# Side-chain replacements in a minibinder against an Hfq-related protein

The target is an Hfq-related domain-containing protein from Synechococcales: MDAAGFDPTLPGFRLIQSWMREKRVLSIELVDGRRLDGRLDWQDPEYLALRRDESIDPILIARRAVITVRPLI

The starting design is a minibinder of 91 residues: SLNKILKFLRKNFSKRAFEFRVKALFASVEDFKEEVRRLKKKKSEKDLYKLMREWVKNFVSSTMPPSSKREIYLKLVSEYMKEVLEEVIGE

Co-folded model of the target and the binder:
């Protein structure tokens, strides 16, 4: 069963795509209350690939664990 | 060349990943077309090709993890978007 809600024809996908193109730093709030900050390298139906440090691999964040995605600047 | 992209995506990805990438491609290409329609009266054809190449790089890298499959996808999307750009310029 796929998590409902992230349809790439909807404005949310396109807005996040624009933030990635602009290289925005995003703050991602997880269901367990943690917040992770970084740039998104890519997104797909299952994951957001968050890069926190250019010298290490990105963290894969399960889309279903995400509450909010917010640009910091 | 759109058919080449669809065949590639169907062959190499699960049904869910295939559907995501097809929907993402169609929606994003329409946004690109609208942007070119606005800009073609202001920008040279050379500048529009540069815009298209950057668009392709950003679209592919933001919707597929790094892999040899992503490199193939980049080439296929590049070929398709050249056709799309030329069609919109000629409108």
């Amino acid at each position: 069963m796929d998590a409902a809600g992230f349809d790439p024809t909807l404005p949310g996908f396109r807005l996040i795509q624009s933030w990635m193109r602009e290289k925005r730093v995003l703050s991602i709030e997880l269901v367990d209350g943690r917040r992770l900050d970084g740039r998104l390298d890519w997104q797909d139906p299952e994951y957001l690939a968050l890069r926190r440090d250019e010298s290490i691999d990105p963290i894969l964040i399960a889309r279903r664990a995400v509450i909010t995605v917010r640009p910091l600047i | 060349s759109l058919n080449k992209i669809l065949k590639f995506l169907r062959k190499n990805f699960s049904k869910r990943a295939f559907e995501f990438r097809v929907k993402a491609l169609f929606a994003s290409v329409e946004d690109f077309k609208e942007e070119v329609r606005r800009l073609k009266k202001k920008k040279s054809e050379k500048d529009l090709y540069k815009l298209m190449r950057e668009w392709v790089k950003n679209f592919v890298s933001s919707t597929m993890p790094p892999s040899s499959k992503r490199e193939i996808y980049l080439k296929l999307v590049s070929e398709y978007m050249k056709e799309v750009l030329e069609e919109v310029i000629g409108e």

The site combines the target's N-terminal loop (F6 to T9), a helix (F13 to R21), and a strand with the loop after it (W42 to E46). From the binder's second helix, F20, K23, A24 and A27 lie against the target between P8, T9, F13 and P45, while R16 and D31 form salt bridges with target E46 and R14. Binder S62, in the third helix, hydrogen-bonds to the target, and P65 in the following loop rests on target W42.

All structures and binding outcomes here come from computation, and none has been measured experimentally.

## 1. A27->F

Binder A27 rests against target T9. With A27->F, predicted binding is about unchanged relative to the starting design, which remains the best design so far. The ring still touches only T9, so its bulk seems to find no further partner. Binder F20 picks up target F6 without evident benefit.

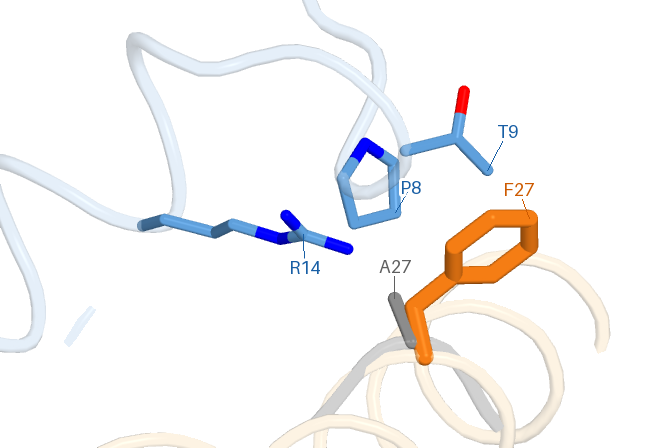
A27->F near target P8, T9 and R14, with the old side chain gray, the new one orange and target residues blue. These views use one predicted model apiece and draw its polar contacts as dashes; the discussion ignores those that don't recur across predictions.

## 2. R16->E

Binder R16 lies on target P45 and pairs with E46. Relative to the best design so far, R16->E is predicted to leave complex formation essentially unaffected, and it is not kept. E16 touches target A3 instead, and binder F20 again reaches F6. Tolerance of a charge reversal suggests that the salt bridge contributes little.

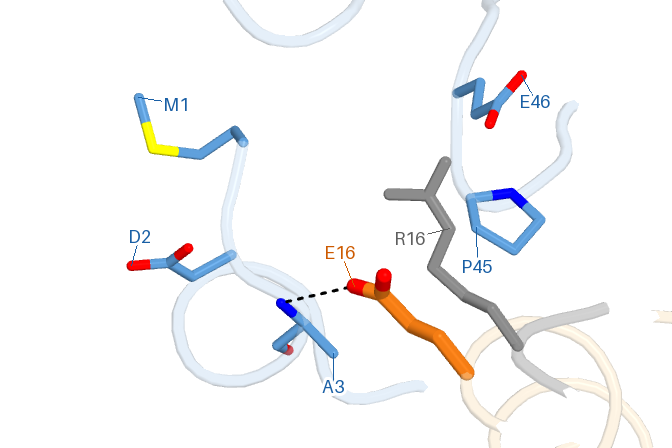
R16->E with target M1, D2, A3, P45 and E46.

## 3. A24->G + A27->N

Binder A24 sits against target P8 and F13, and A27 against T9. Versus the best design so far, A24->G + A27->N is predicted to bind far worse and is dropped. No reliable bound arrangement emerges. Glycine removes a methyl group and tends to destabilize helices, while asparagine brings polarity to a packing position. Either or both could be responsible.

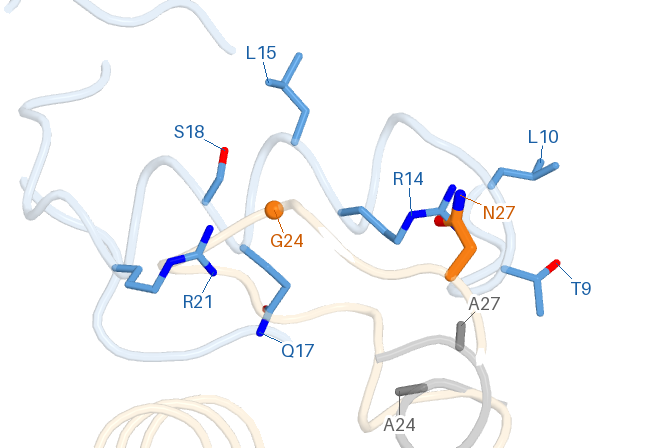
A24->G + A27->N laid onto the earlier design's pose, with target residues including T9, R14 and Q17.

## 4. N58->D

Binder N58, in the third helix, only grazes target R21. N58->D leaves predicted binding flat against the best design so far and is not kept. D58 settles against R21, but placing a negative charge beside this arginine seems insufficient to help.

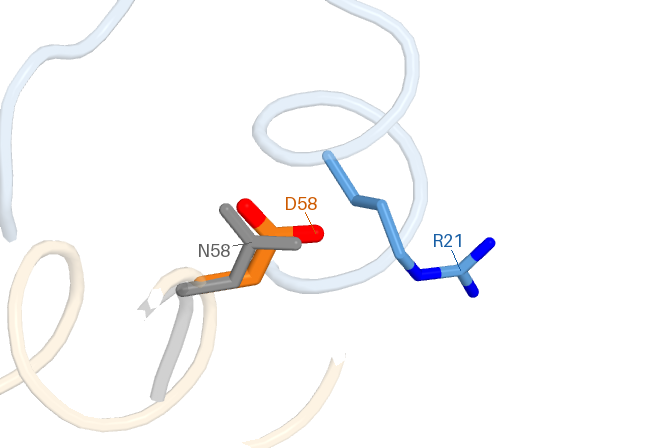
N58->D beside target R21.

## 5. F20->V + R21->H

Binder F20 touches target P8, F13, D44 and P45, while binder R21 just brushes D44. After F20->V + R21->H, predicted binding deteriorates relative to the best design so far, and the pair is discarded. The candidate's placement on the target is uncertain. Valine is probably too short to span the surface the ring covered, although histidine's share cannot be separated.

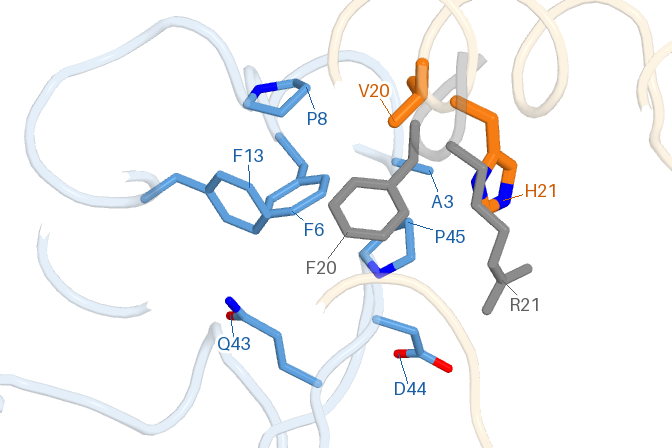
F20->V + R21->H with target residues including P8, F13, D44 and P45.

## 6. K57->E

Binder K57, in the third helix, has no lasting contact with the target. For K57->E, the prediction is little change from the best design so far, which stands. E57 also stays clear, which probably explains why its charge hardly matters. Neighboring N58 moves against target R21.

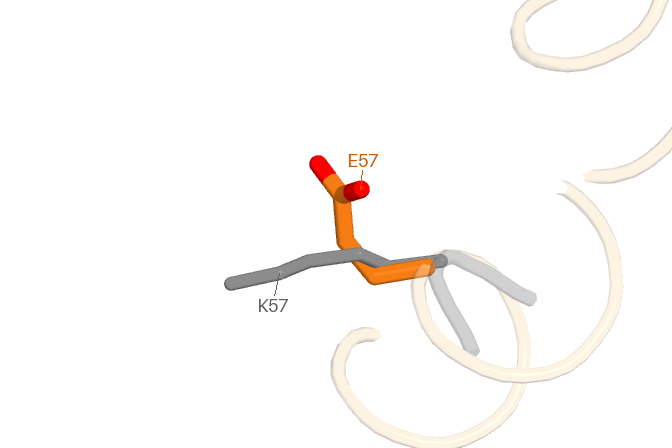
K57->E, with no target residue close enough to draw.

## 7. R16->N

This candidate returns to binder R16, the partner of target P45 and E46. R16->N is predicted to leave complex formation much as in the best design so far and is not adopted. N16 makes no consistent contact, while binder F20 reaches target F6 and N58 meets target R21. As with glutamate, the arginine appears dispensable in this design.

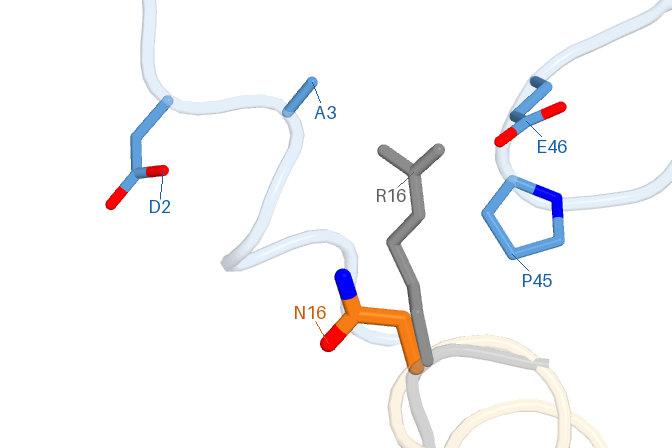
R16->N with target D2, A3, P45 and E46.

## 8. S62->A

Binder S62 hydrogen-bonds to target Q17, lies against M20 and makes a backbone-to-backbone hydrogen bond with Q43. Versus the best design so far, S62->A is expected to bind worse and is set aside. The complex is no longer modelled with confidence. Alanine lacks only the hydroxyl, which points to the Q17 bond as an anchor.

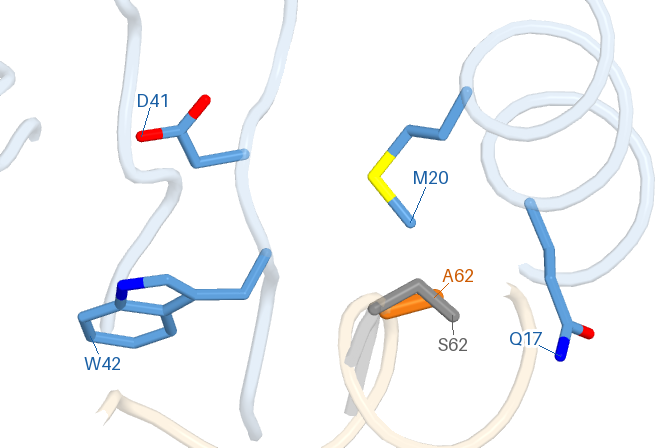
S62->A with target Q17, M20, D41 and W42.

## 9. A27->V

Binder A27 contacts only target T9. A27->V sends predicted binding sharply up, and this candidate becomes the best design so far. V27 touches target T9, F13 and R14. Elsewhere, binder R16 hydrogen-bonds to the backbone of target A3, and F20 reaches F6. A compact, branched side chain seems to fill a space that alanine leaves open and phenylalanine does not fit into.

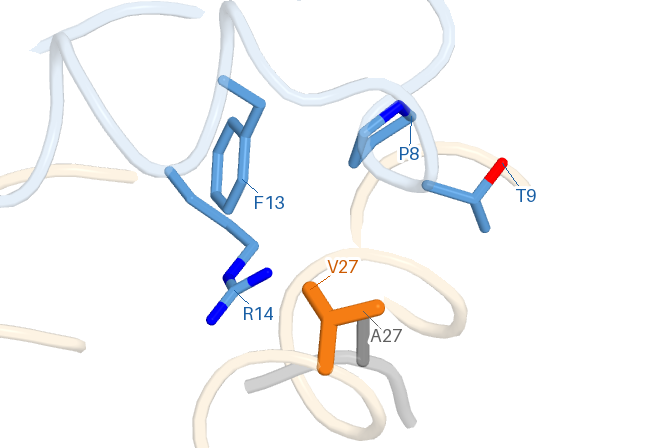
A27->V with target P8, T9, F13 and R14.

## 10. F59->V

Binder F59, in the third helix, makes marginal contact with target Q17. After F59->V, predicted binding falls far below the best design so far, and F59 is retained. V59 has no stable target contact, and binder R16 loses A3 and E46. These small losses hardly explain the outcome; the ring may support the binder's own fold.

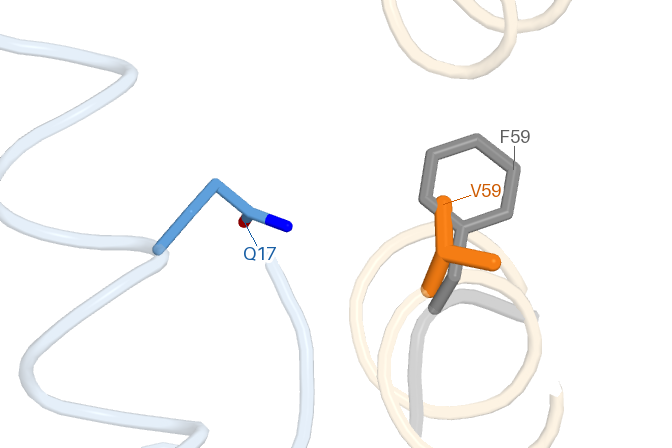
F59->V near target Q17.

## 11. R21->Q + P66->D

In the current design, binder R21 has no persistent target contact, and loop residue P66 skims target W42. For R21->Q + P66->D, predicted binding is about level with the best design so far, and neither is kept. Neither new residue engages the target, suggesting that there was little to lose at these positions.

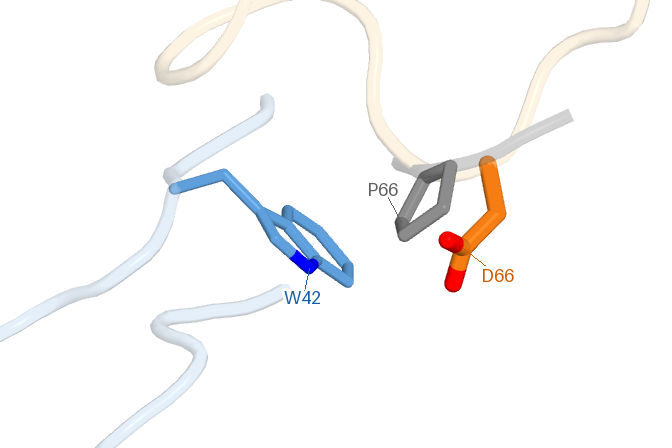
P66->D near target W42.

## 12. P65->S

Binder P65 rests on target W42. Relative to the best design so far, P65->S is predicted to disfavor complex formation strongly and is rejected. S65 still touches W42, binder P66 joins it, and R16 loses target E46. The contacts alone do not account for the drop. Proline may hold the loop in shape and suit the tryptophan ring better than polar serine.

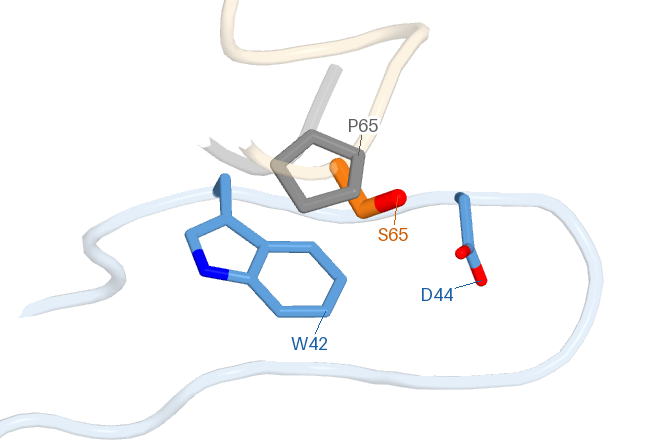
P65->S with target W42 and D44.

## 13. S62->I

Binder S62 links target Q17, M20 and Q43. Versus the best design so far, S62->I is predicted to bind much worse, and serine stays. No dependable pose is found. Like alanine, isoleucine cannot offer Q17 a side-chain hydrogen bond, and its bulk may also crowd the backbone pairing with Q43.

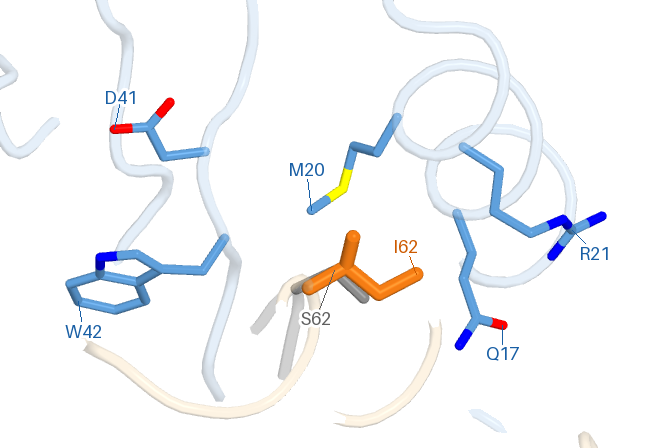
S62->I with target Q17, M20, R21, D41 and W42.

## 14. N58->F

Binder N58 lightly touches target R21 and K23. N58->F raises predicted binding, giving a new best design so far that carries V27 and F58. The ring lies against target Q17, M20 and R21, although binder R16 loses E46. A broad aromatic face probably covers methionine and the long arginine side chain better than asparagine or aspartate can.

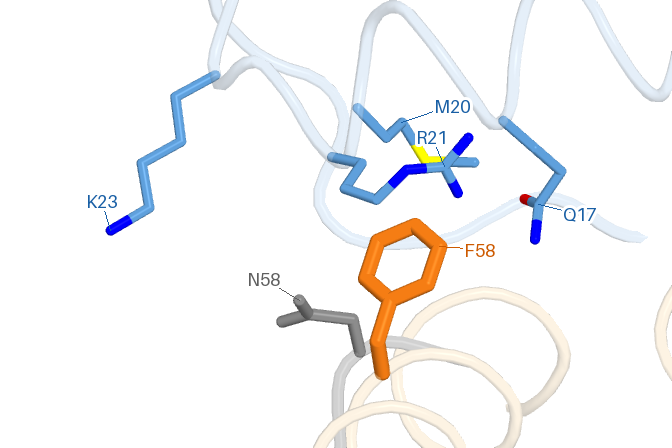
N58->F with target Q17, M20, R21 and K23.

## 15. F58->L

Binder F58 spans target Q17, M20 and R21. After F58->L, predicted binding deteriorates steeply from the best design so far, so F58 stays. Leucine retains only R21. Hydrophobicity alone appears insufficient, and the ring's reach and flat shape likely matter.

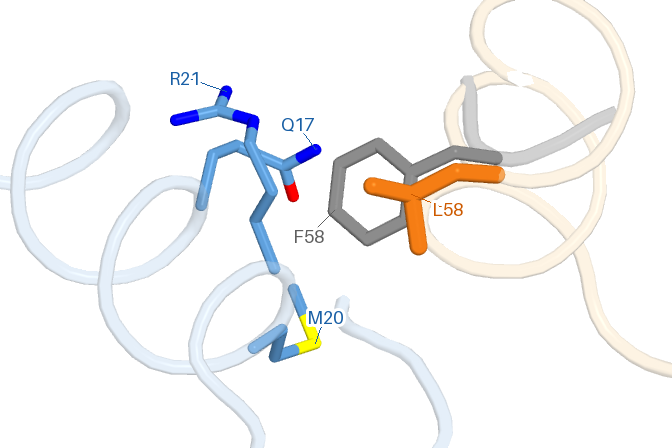
F58->L with target Q17, M20 and R21.

## 16. F20->W + R21->Y

Binder F20 touches target F6, P8, F13, D44 and P45, and binder R21 only grazes D44. For F20->W + R21->Y, predicted binding improves on the best design so far, and both are carried forward.

W20 hydrogen-bonds to the backbone of target F6 and lies against P8, F13, Q43, D44 and P45. Y21 and binder A17 meet target P45, binder P65 gains D44, and F58 loses Q17. Tryptophan offers a larger ring and an NH donor, while tyrosine can pack against proline. Both are plausible contributors, but neither is tested alone.

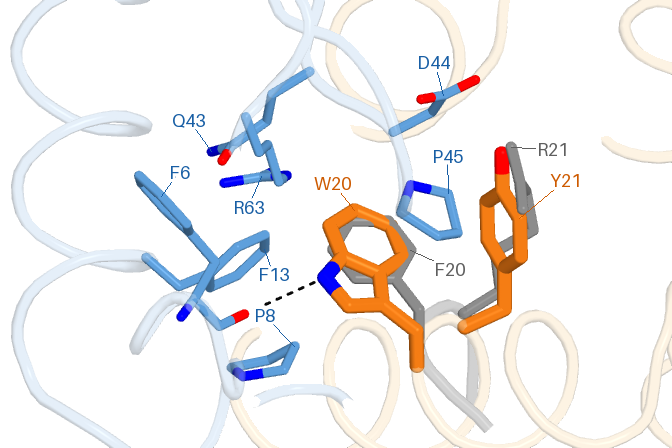
F20->W + R21->Y with target residues including F6, P8, F13, Q43, D44 and P45.

## 17. S61->P + S62->F

Binder S61 brushes target D41 and W42, while S62 engages Q17, M20 and Q43. Relative to the best design so far, S61->P + S62->F is predicted to strongly disfavor complex formation and is discarded. P61 keeps the same faint contacts. F62 touches target M20 and R21 and preserves the Q43 backbone bond, but the Q17 bond disappears and binder F58 loses M20. The new ring may compete with F58, and proline may distort the helix; the two effects cannot be separated.

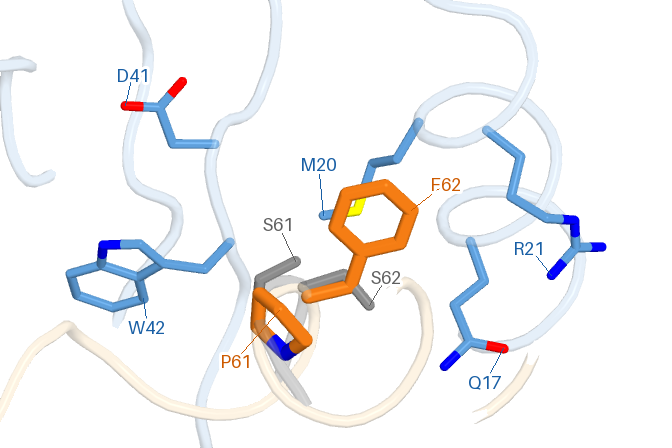
S61->P + S62->F with target Q17, M20, R21, D41 and W42.

## The final design and what the target wants

The best design overall is candidate 16, carrying F20->W + R21->Y + A27->V + N58->F. It has a confidently modelled interface and is predicted to bind far better than the start.

Its sequence is: SLNKILKFLRKNFSKRAFEWYVKALFVSVEDFKEEVRRLKKKKSEKDLYKLMREWVKFFVSSTMPPSSKREIYLKLVSEYMKEVLEEVIGE

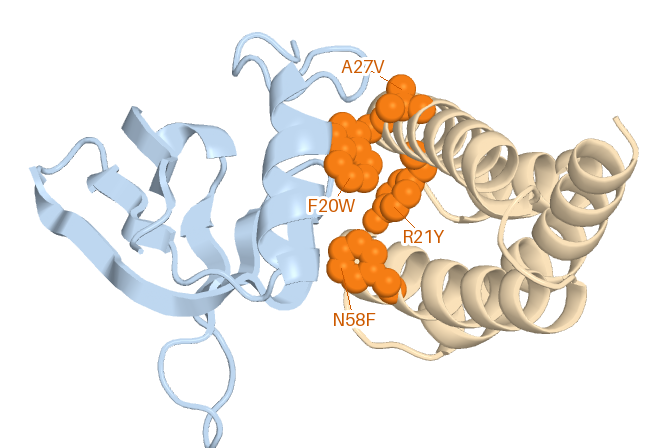
The final complex, with the target pale blue, the binder pale orange and side chains that differ from the start as orange spheres.

On the binder's second helix, the predictions favor a large aromatic residue at 20, over target P8, F13 and P45, with tryptophan at 20 and tyrosine at 21 the best pair tried. Position 27 prefers compact, branched valine against target T9 and R14. The final model also keeps binder A24 against target P8 and F13, and salt bridges from binder K23 and D31 to target D7 and R14, though none is tested alone.

On the third helix and following loop, the predictions favor an aromatic ring at 58 over target M20 and R21, phenylalanine at 59, serine at 62 for its bond to target Q17, and proline at 65 against target W42.

They argue against removing the hydroxyl at binder position 62, shrinking the rings at 58 or 59, or putting serine at 65. Valine at 20 with histidine at 21, and glycine at 24 with asparagine at 27, are also disfavored. Charge changes at binder positions 16, 57 and 58 make little predicted difference, and the gains appear to come mainly from well-fitted packing around a few hydrogen bonds.